Engineer: The target is a Bacillus isochorismatase-like domain-containing protein.

Target sequence: MKQTLLVIDAQQALIDGSHGESSPVFNKEQLIRNINLVIGKAREKDIPAVFVRDLDIAGGEGEGFQVHNGIEVPEDAVTFNKTATNSFHGTGLLEHLRSQEIEHLVIMGCATQYALTLRSGRPQSADLMSL

Starting binder: MRLTLIPLPQPNFKTPEEVERFIERMKKVAERLKKQGDDVILAYDIDEDGKVDSPNEGLTIDDLFP

Predicted structure:
């Protein structure tokens, strides 16, 4: 089965509550541990990891923009940048996932919009996350 | 398609109650995706022994990558 691990917005500023962010993530140590456990399992199974960073975080540069320094990013990980939490278009991510013919996607982060967009191609307005 | 969703708490979640509301929202999303034909696993937490906290009992981290 072709599988990919997708890690969304695991950035320094968001997790630590720094570089313009008001507060750390609740249970950030547990969050980082969970991310590293999943990355480690994916690595054991030769499953590629893909990271997505939000350019609106920490001004899209510097330490706060980077993936959190406690996260064990694989050397061969592919990284994409996006400009909004709802933006899947224009990042190269969708084209990458399609080119890999992925049958199973493991998503860490705010996963709904990516899963719905990849599955159906429907407009984001039909993704009623506000429910 | 198979989807495994491991929700990360939002940066502004400061209380267990906010996390609980987020998990309930993710449960609704998972149900919606299942009704659309996706095979969905929802995992809230993973302990150091690889046990997964999920609506599905008995899951381990290996089950996230079948």
């Amino acid at each position: 089965m072709k599988q990919t691990l997708l890690v969304i917005d695991a950035q320094q500023a968001l997790i630590d509550g720094s570089h313009g962010e008001s507060s750390p993530v609740f249970n950030k140590e547990q969050l980082i541990r969970n991310i590293n456990l999943v990355i480690g399992k994916a690595r054991e199974k030769d499953i590629p990891a893909v990271f997505v960073r939000d350019l609106d975080i920490a001004g899209g540069e510097g330490e706060g923009f980077q993936v959190h320094n406690g996260i064990e990013v694989p050397e061969d990980a592919v990284t994409f940048n996006k400009t909004a939490t709802n933006s899947f278009h224009g990042t190269g991510l969708l084209e990458h996932l399609r080119s890999q013919e992925i049958e199973h996607l493991v998503i860490m982060g705010c996963a709904t919009q990516y899963a719905l967009t990849l599955r159906s191609g429907r407009p984001q307005s039909a993704d009623l996350m506000s429910l | 398609m198979r989807l495994t969703l491991i929700p990360l708490p939002q940066p502004n979640f400061k209380t267990p109650e906010e996390v609980e509301r987020f998990i309930e929202r993710m449960k609704k999303v998972a149900e919606r995706l299942k009704k659309q034909g996706d095979d969905v696993i929802l995992a809230y937490d993973i302990d150091e022994d690889g046990k997964v906290d999920s609506p599905n009992e008995g899951l381990t981290i290996d089950d996230l990558f079948p």

Analyst: All structures and outcomes here are computed predictions, with nothing measured in a lab.

Engineer: Binder Thr4, in the first strand, hydrogen-bonds to target His104 and touches Val106. Does threonine 4 to glutamate leave the target bound more firmly?

Analyst: No, less firmly, as predicted. Glutamate keeps those contacts, so they don't explain the loss. Threonine's branched shape may suit the strand better.

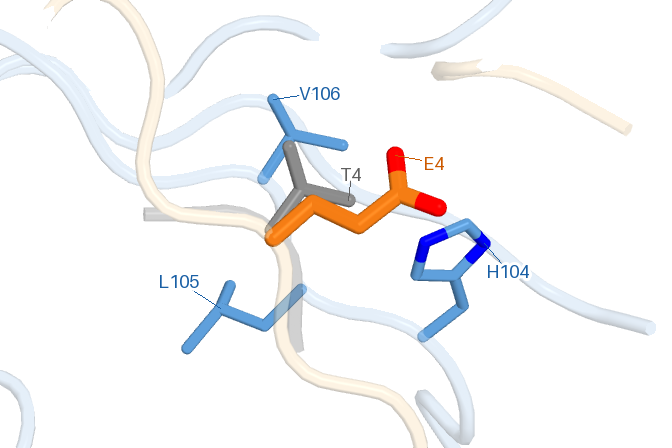
Threonine 4 to glutamate, old side chain gray and new orange, with target His104, Leu105 and Val106 blue. Only one of the repeated predictions is pictured each time, with dashes for its possible hydrogen bonds; the text follows the consensus of the predictions, so the two can differ.

Engineer: Binder loop residue Asn12 has no lasting target contact. Is asparagine 12 to serine better, worse or a tie?

Analyst: A predicted tie, so we keep the starting design. Serine finds no partner either. Binder Lys14 reaches target Ser23, while binder Val19 leaves target Phe26.

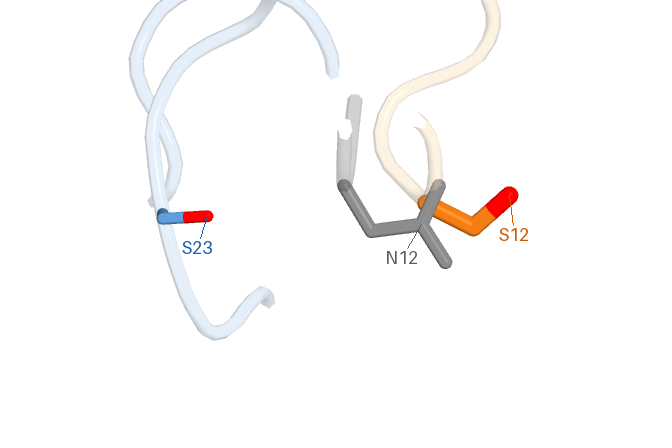
Asparagine 12 to serine, with target Ser23.

Engineer: Binder Arg25 grazes target Leu131, binder Asp45 hydrogen-bonds to target Gln30 and Asn34, and binder Phe65 nestles among target Val38, Ala42, Ile47 and Val106. Are arginine 25 to methionine, aspartate 45 to glutamate and phenylalanine 65 to aspartate together likely to strengthen binding?

Analyst: No, predicted binding is far weaker, and the binder shifts. Met25 meets target Gln113, but Glu45 loses the hydrogen bonds and Asp65 abandons the hydrophobic pocket. A charge probably suits that pocket poorly, though no substitution is isolated.

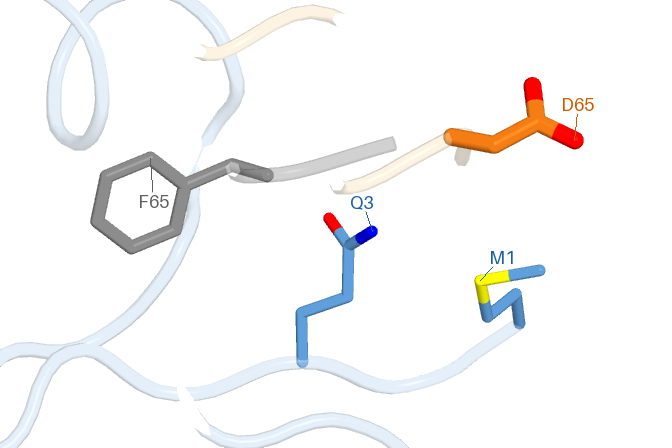
Phenylalanine 65 to aspartate, old binder overlaid on the new pose, with target Met1 and Gln3.

Engineer: Binder loop residue Asp38 forms a salt bridge with target Arg119. Does aspartate 38 to threonine improve the binder?

Analyst: It appears so in the prediction, and this becomes the working design. Threonine gives up the bridge and only brushes target Met129, but binder Met1 gains target Leu131, and binder Leu3 gains target Leu105 and Leu128. That hydrophobic packing may outweigh the bridge.

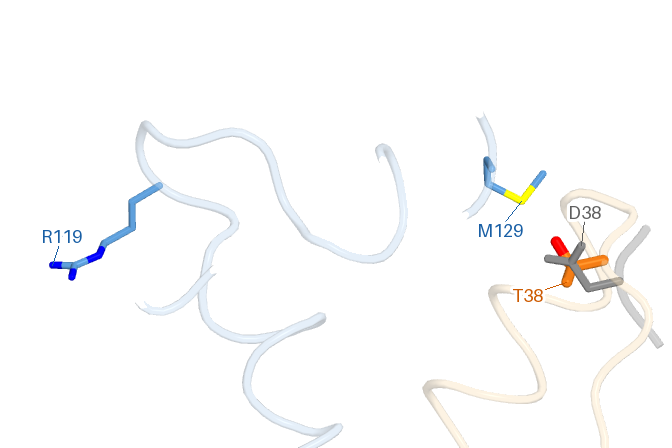
Aspartate 38 to threonine, with target Arg119 and Met129.

Engineer: With binder Leu3 on those leucines, Thr38 near target Met129 and Phe65 in its pocket, do leucine 3 to threonine, threonine 38 to aspartate and phenylalanine 65 to leucine give a firmer hold?

Analyst: No, the modelled hold is weaker. The bridge to target Arg119 returns, but Thr3 makes only glancing contacts and Leu65 misses target Val38. Undoing the earlier gain and shrinking hydrophobic side chains could both contribute.

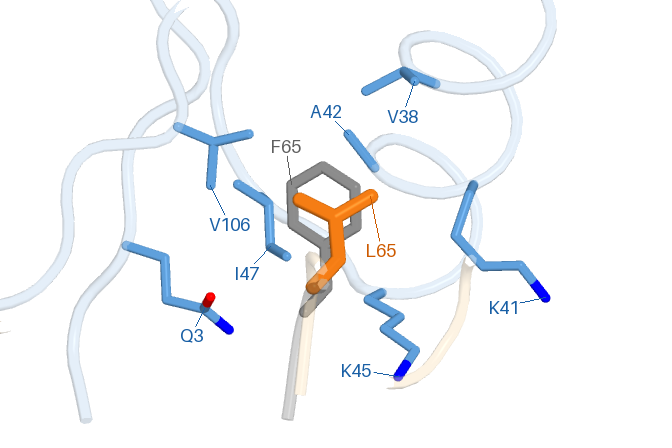
Phenylalanine 65 to leucine, with target residues including Val38, Ala42, Ile47 and Val106.

Engineer: Binder strand residue Ile6 rests against target Val38, Val106 and Met108. Would you tag isoleucine 6 to glycine as better, worse or a tie?

Analyst: Far worse, by prediction. The binder shifts, and Gly6 keeps only a backbone hydrogen bond to target Ile107. Glycine removes the hydrophobic side chain and probably loosens the strand too.

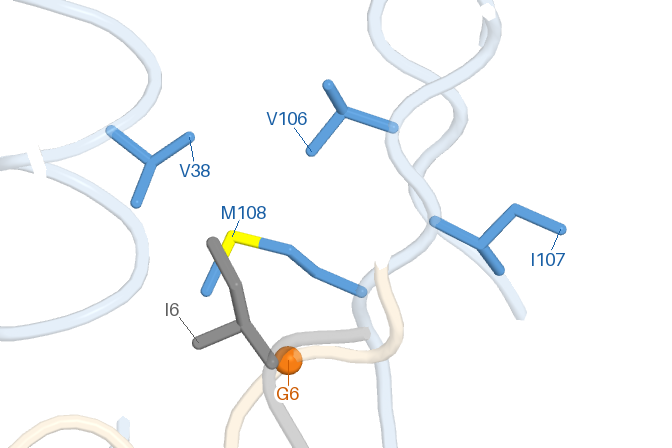
Isoleucine 6 to glycine, with target Val38, Val106, Ile107 and Met108.

Engineer: Leu64, in the binder's tail, only skims target Gln3, His104 and Val106. Is leucine 64 to lysine likely to strengthen binding?

Analyst: No, it is expected to weaken it greatly. Lysine has no stable partner, the binder moves, and its Asp45 loses target Gln30 and Asn34. Leucine may help position the tail despite its light contact.

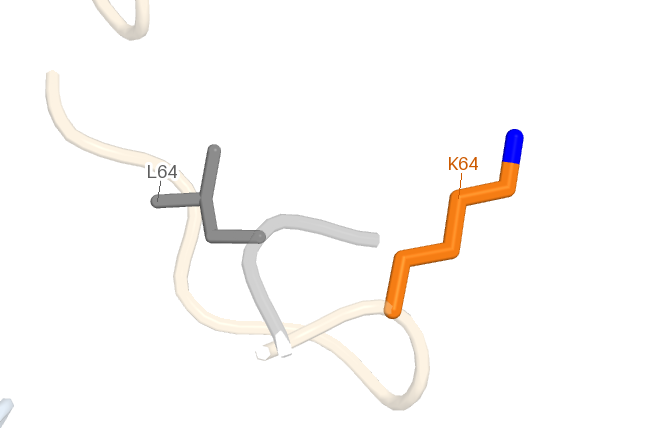
Leucine 64 to lysine, old binder overlaid on the new pose, with no target residue near enough to draw.

Engineer: Back at binder Thr4, bonded to target His104, is threonine 4 to asparagine an improvement?

Analyst: It appears not; predicted binding worsens greatly. The binder docks differently, with Asn4 holding no lasting contact. Asparagine's low preference for strands may undermine the backbone pairing.

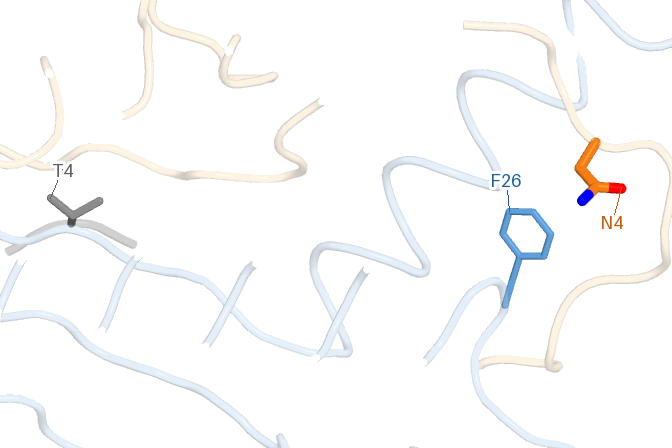
Threonine 4 to asparagine, old binder overlaid on the new pose, with target Phe26.

Engineer: Binder Arg2 pairs with the backbone of target Glu103 and Leu105, binder Leu5 touches target Ile107, and Arg25 in the binder's helix has no steady partner. Do arginine 2 to glutamate, leucine 5 to isoleucine and arginine 25 to lysine tighten binding?

Analyst: No, they loosen it in the prediction. Glu2 keeps the pairing, Ile5 moves to target Leu116, and Lys25 stays unengaged. The binder's tail loses backbone hydrogen bonds to target Lys45, which may matter, but no single substitution can be blamed.

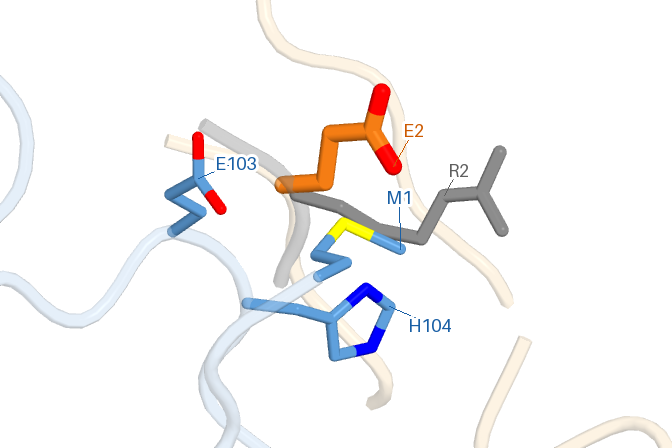
Arginine 2 to glutamate, with target Met1, Glu103 and His104.

Engineer: Binder Phe22 lacks a steady contact. In the binder's second strand, Asp45 bonds to target Gln30 and Asn34, and Asp47 grazes target Arg33 and Leu37. How would you tag phenylalanine 22 to valine, aspartate 45 to serine and aspartate 47 to phenylalanine?

Analyst: A computed tie, so the working design stands. The new residues only brush target Gln113, Asn34 and Leu37, respectively. Asp45's hydrogen bonds seem dispensable, at least in this combination.

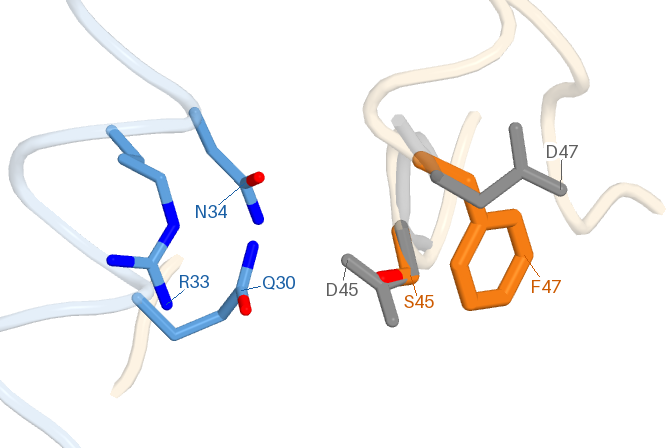
Aspartate 45 to serine and aspartate 47 to phenylalanine, with target Gln30, Arg33 and Asn34.

Engineer: Binder Phe13 and Thr38 lightly touch target Phe26 and Met129, respectively, and binder Lys35 is unengaged. Do phenylalanine 13 to glutamate, lysine 35 to arginine and threonine 38 to phenylalanine improve the binder?

Analyst: The prediction suggests so, and all three join the working design. Glu13 and Arg35 gain no contacts, while Phe38 lies against target Leu128 and Met129. An aromatic ring plausibly suits that hydrophobic patch, though its contribution isn't isolated.

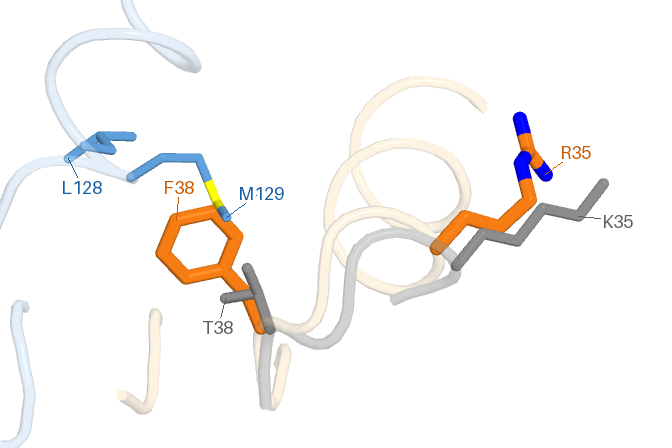
Threonine 38 to phenylalanine and lysine 35 to arginine, with target Leu128 and Met129.

Engineer: Binder Arg2 lies against target His104, while binder Pro7 and Leu64 skim target Gly109 and Val106, respectively. Do arginine 2 to glutamine, proline 7 to aspartate and leucine 64 to valine leave the target more firmly bound?

Analyst: No, far less firmly, as modelled. Gln2 keeps its contacts, Asp7 hydrogen-bonds to target Thr112 and Gln113, and Val64 presses on target Val106. However, binder Leu8 loses target Ile35 and Gly109. The strand's end may be disturbed, though the responsible substitution is unclear.

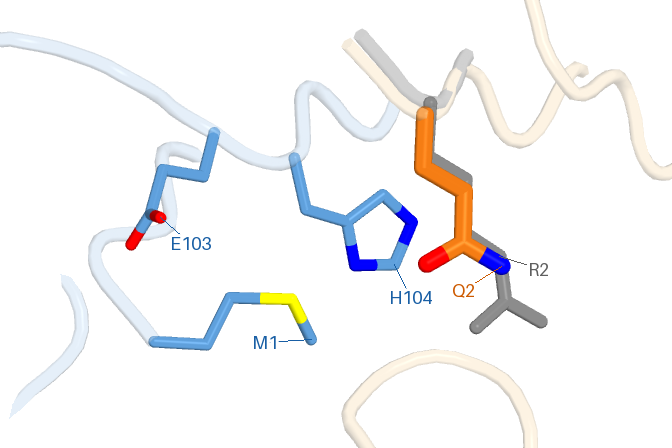
Arginine 2 to glutamine, with target Met1, Glu103 and His104.

Engineer: Binder Leu5 sits against target Ile107. Is leucine 5 to phenylalanine likely to strengthen binding?

Analyst: No, it is predicted to be neutral, so leucine stays. The ring meets the same Ile107, suggesting that extra bulk is tolerated but adds little.

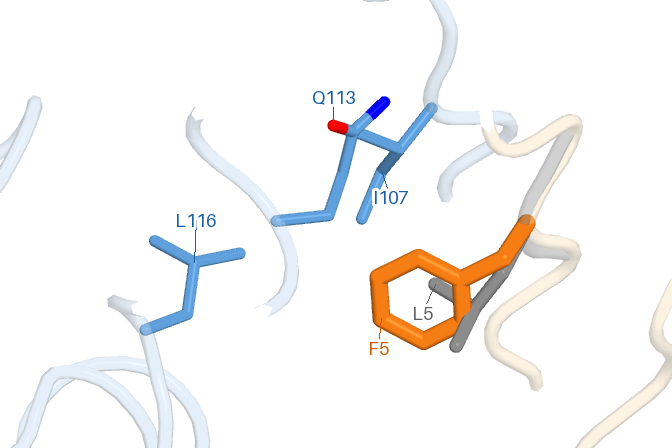
Leucine 5 to phenylalanine, with target Ile107, Gln113 and Leu116.

Engineer: Binder Asp62 has a salt bridge to target Lys41 and a backbone hydrogen bond to target Lys45. Does aspartate 62 to arginine help?

Analyst: It appears not; computed binding worsens. Arginine loses both interactions and merely grazes Lys41. A positive charge is probably unwelcome beside those lysines.

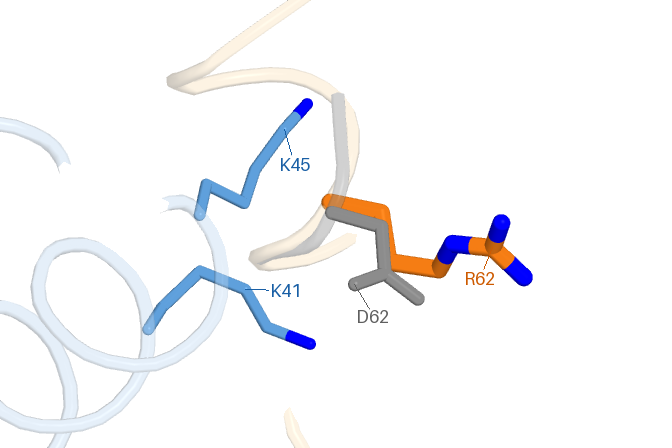
Aspartate 62 to arginine, with target Lys41 and Lys45.

Engineer: Binder loop residue Gln10 touches target Cys110 and hydrogen-bonds to its backbone. Does glutamine 10 to glycine give a firmer hold than the working design?

Analyst: Yes, firmer by prediction, and it is carried forward. Glycine only brushes target Val25 and Cys110, but binder Lys14 gains hydrogen bonds to target Ser23, and binder Asp62 gains a salt bridge to target Lys45. A more flexible loop may settle more favorably.

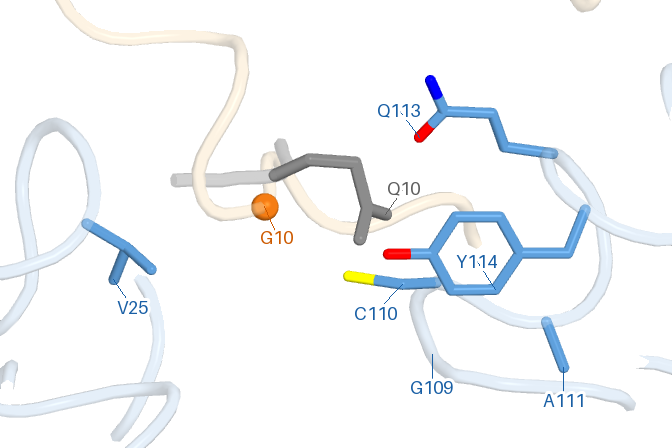
Glutamine 10 to glycine, with target residues including Val25, Gly109 and Cys110.

Engineer: Binder Thr4 still bonds to target His104 and touches Val106. Is the threonine 4 to leucine variant better, worse or a tie?

Analyst: Far worse, as computed. Leucine retains the backbone pairing and Val106 contact but loses His104. Since glutamate and asparagine also fare worse, threonine's compact branching and hydroxyl probably matter together.

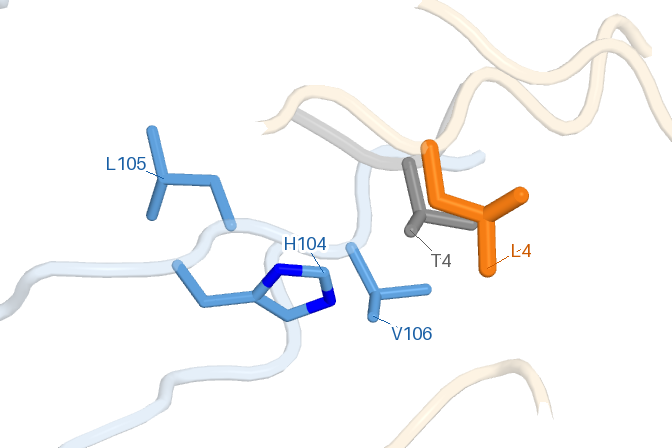
Threonine 4 to leucine, with target His104, Leu105 and Val106.

Engineer: Which design is best overall?

Analyst: The one carrying glutamine 10 to glycine, phenylalanine 13 to glutamate, lysine 35 to arginine and aspartate 38 to phenylalanine, by way of threonine. Its predicted binding is far better than the start's, and its interface is confidently modelled.

Final sequence: MRLTLIPLPGPNEKTPEEVERFIERMKKVAERLKRQGFDVILAYDIDEDGKVDSPNEGLTIDDLFP

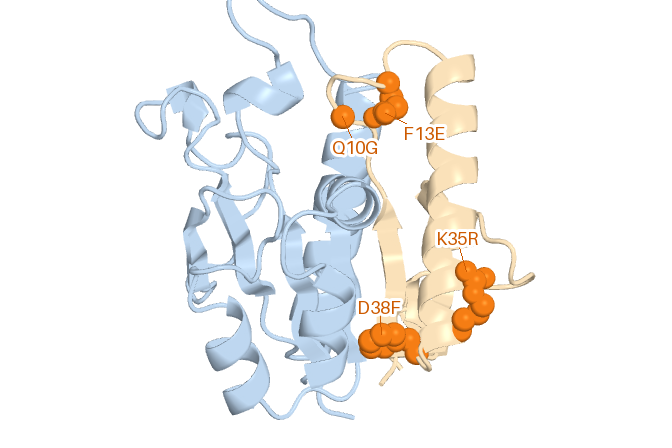
The whole final complex, target pale blue and binder pale orange, with side chains that differ from the start as orange spheres.

Engineer: What does this target want from a binder?

Analyst: The predictions favor a binder strand paired with target Glu103 to Ile107, with threonine at position 4 and hydrophobic side chains at 3, 6 and 8. Position 5 accepts leucine or phenylalanine. In the binder's tail, they favor leucine at 64 and an acid at 62 facing target Lys41 and Lys45. Binder Phe65 in the pocket around target Val38, and binder Phe38 on target Leu128 and Met129, also look favorable, though that evidence comes from combined substitutions. Glycine suits loop position 10.

They argue against replacing binder Thr4, stripping the side chain from 6, restoring aspartate at 38, or putting positive charge at 62 or 64. A polar contact isn't always worth keeping, since predicted binding improves when those at 10 and 38 are given up.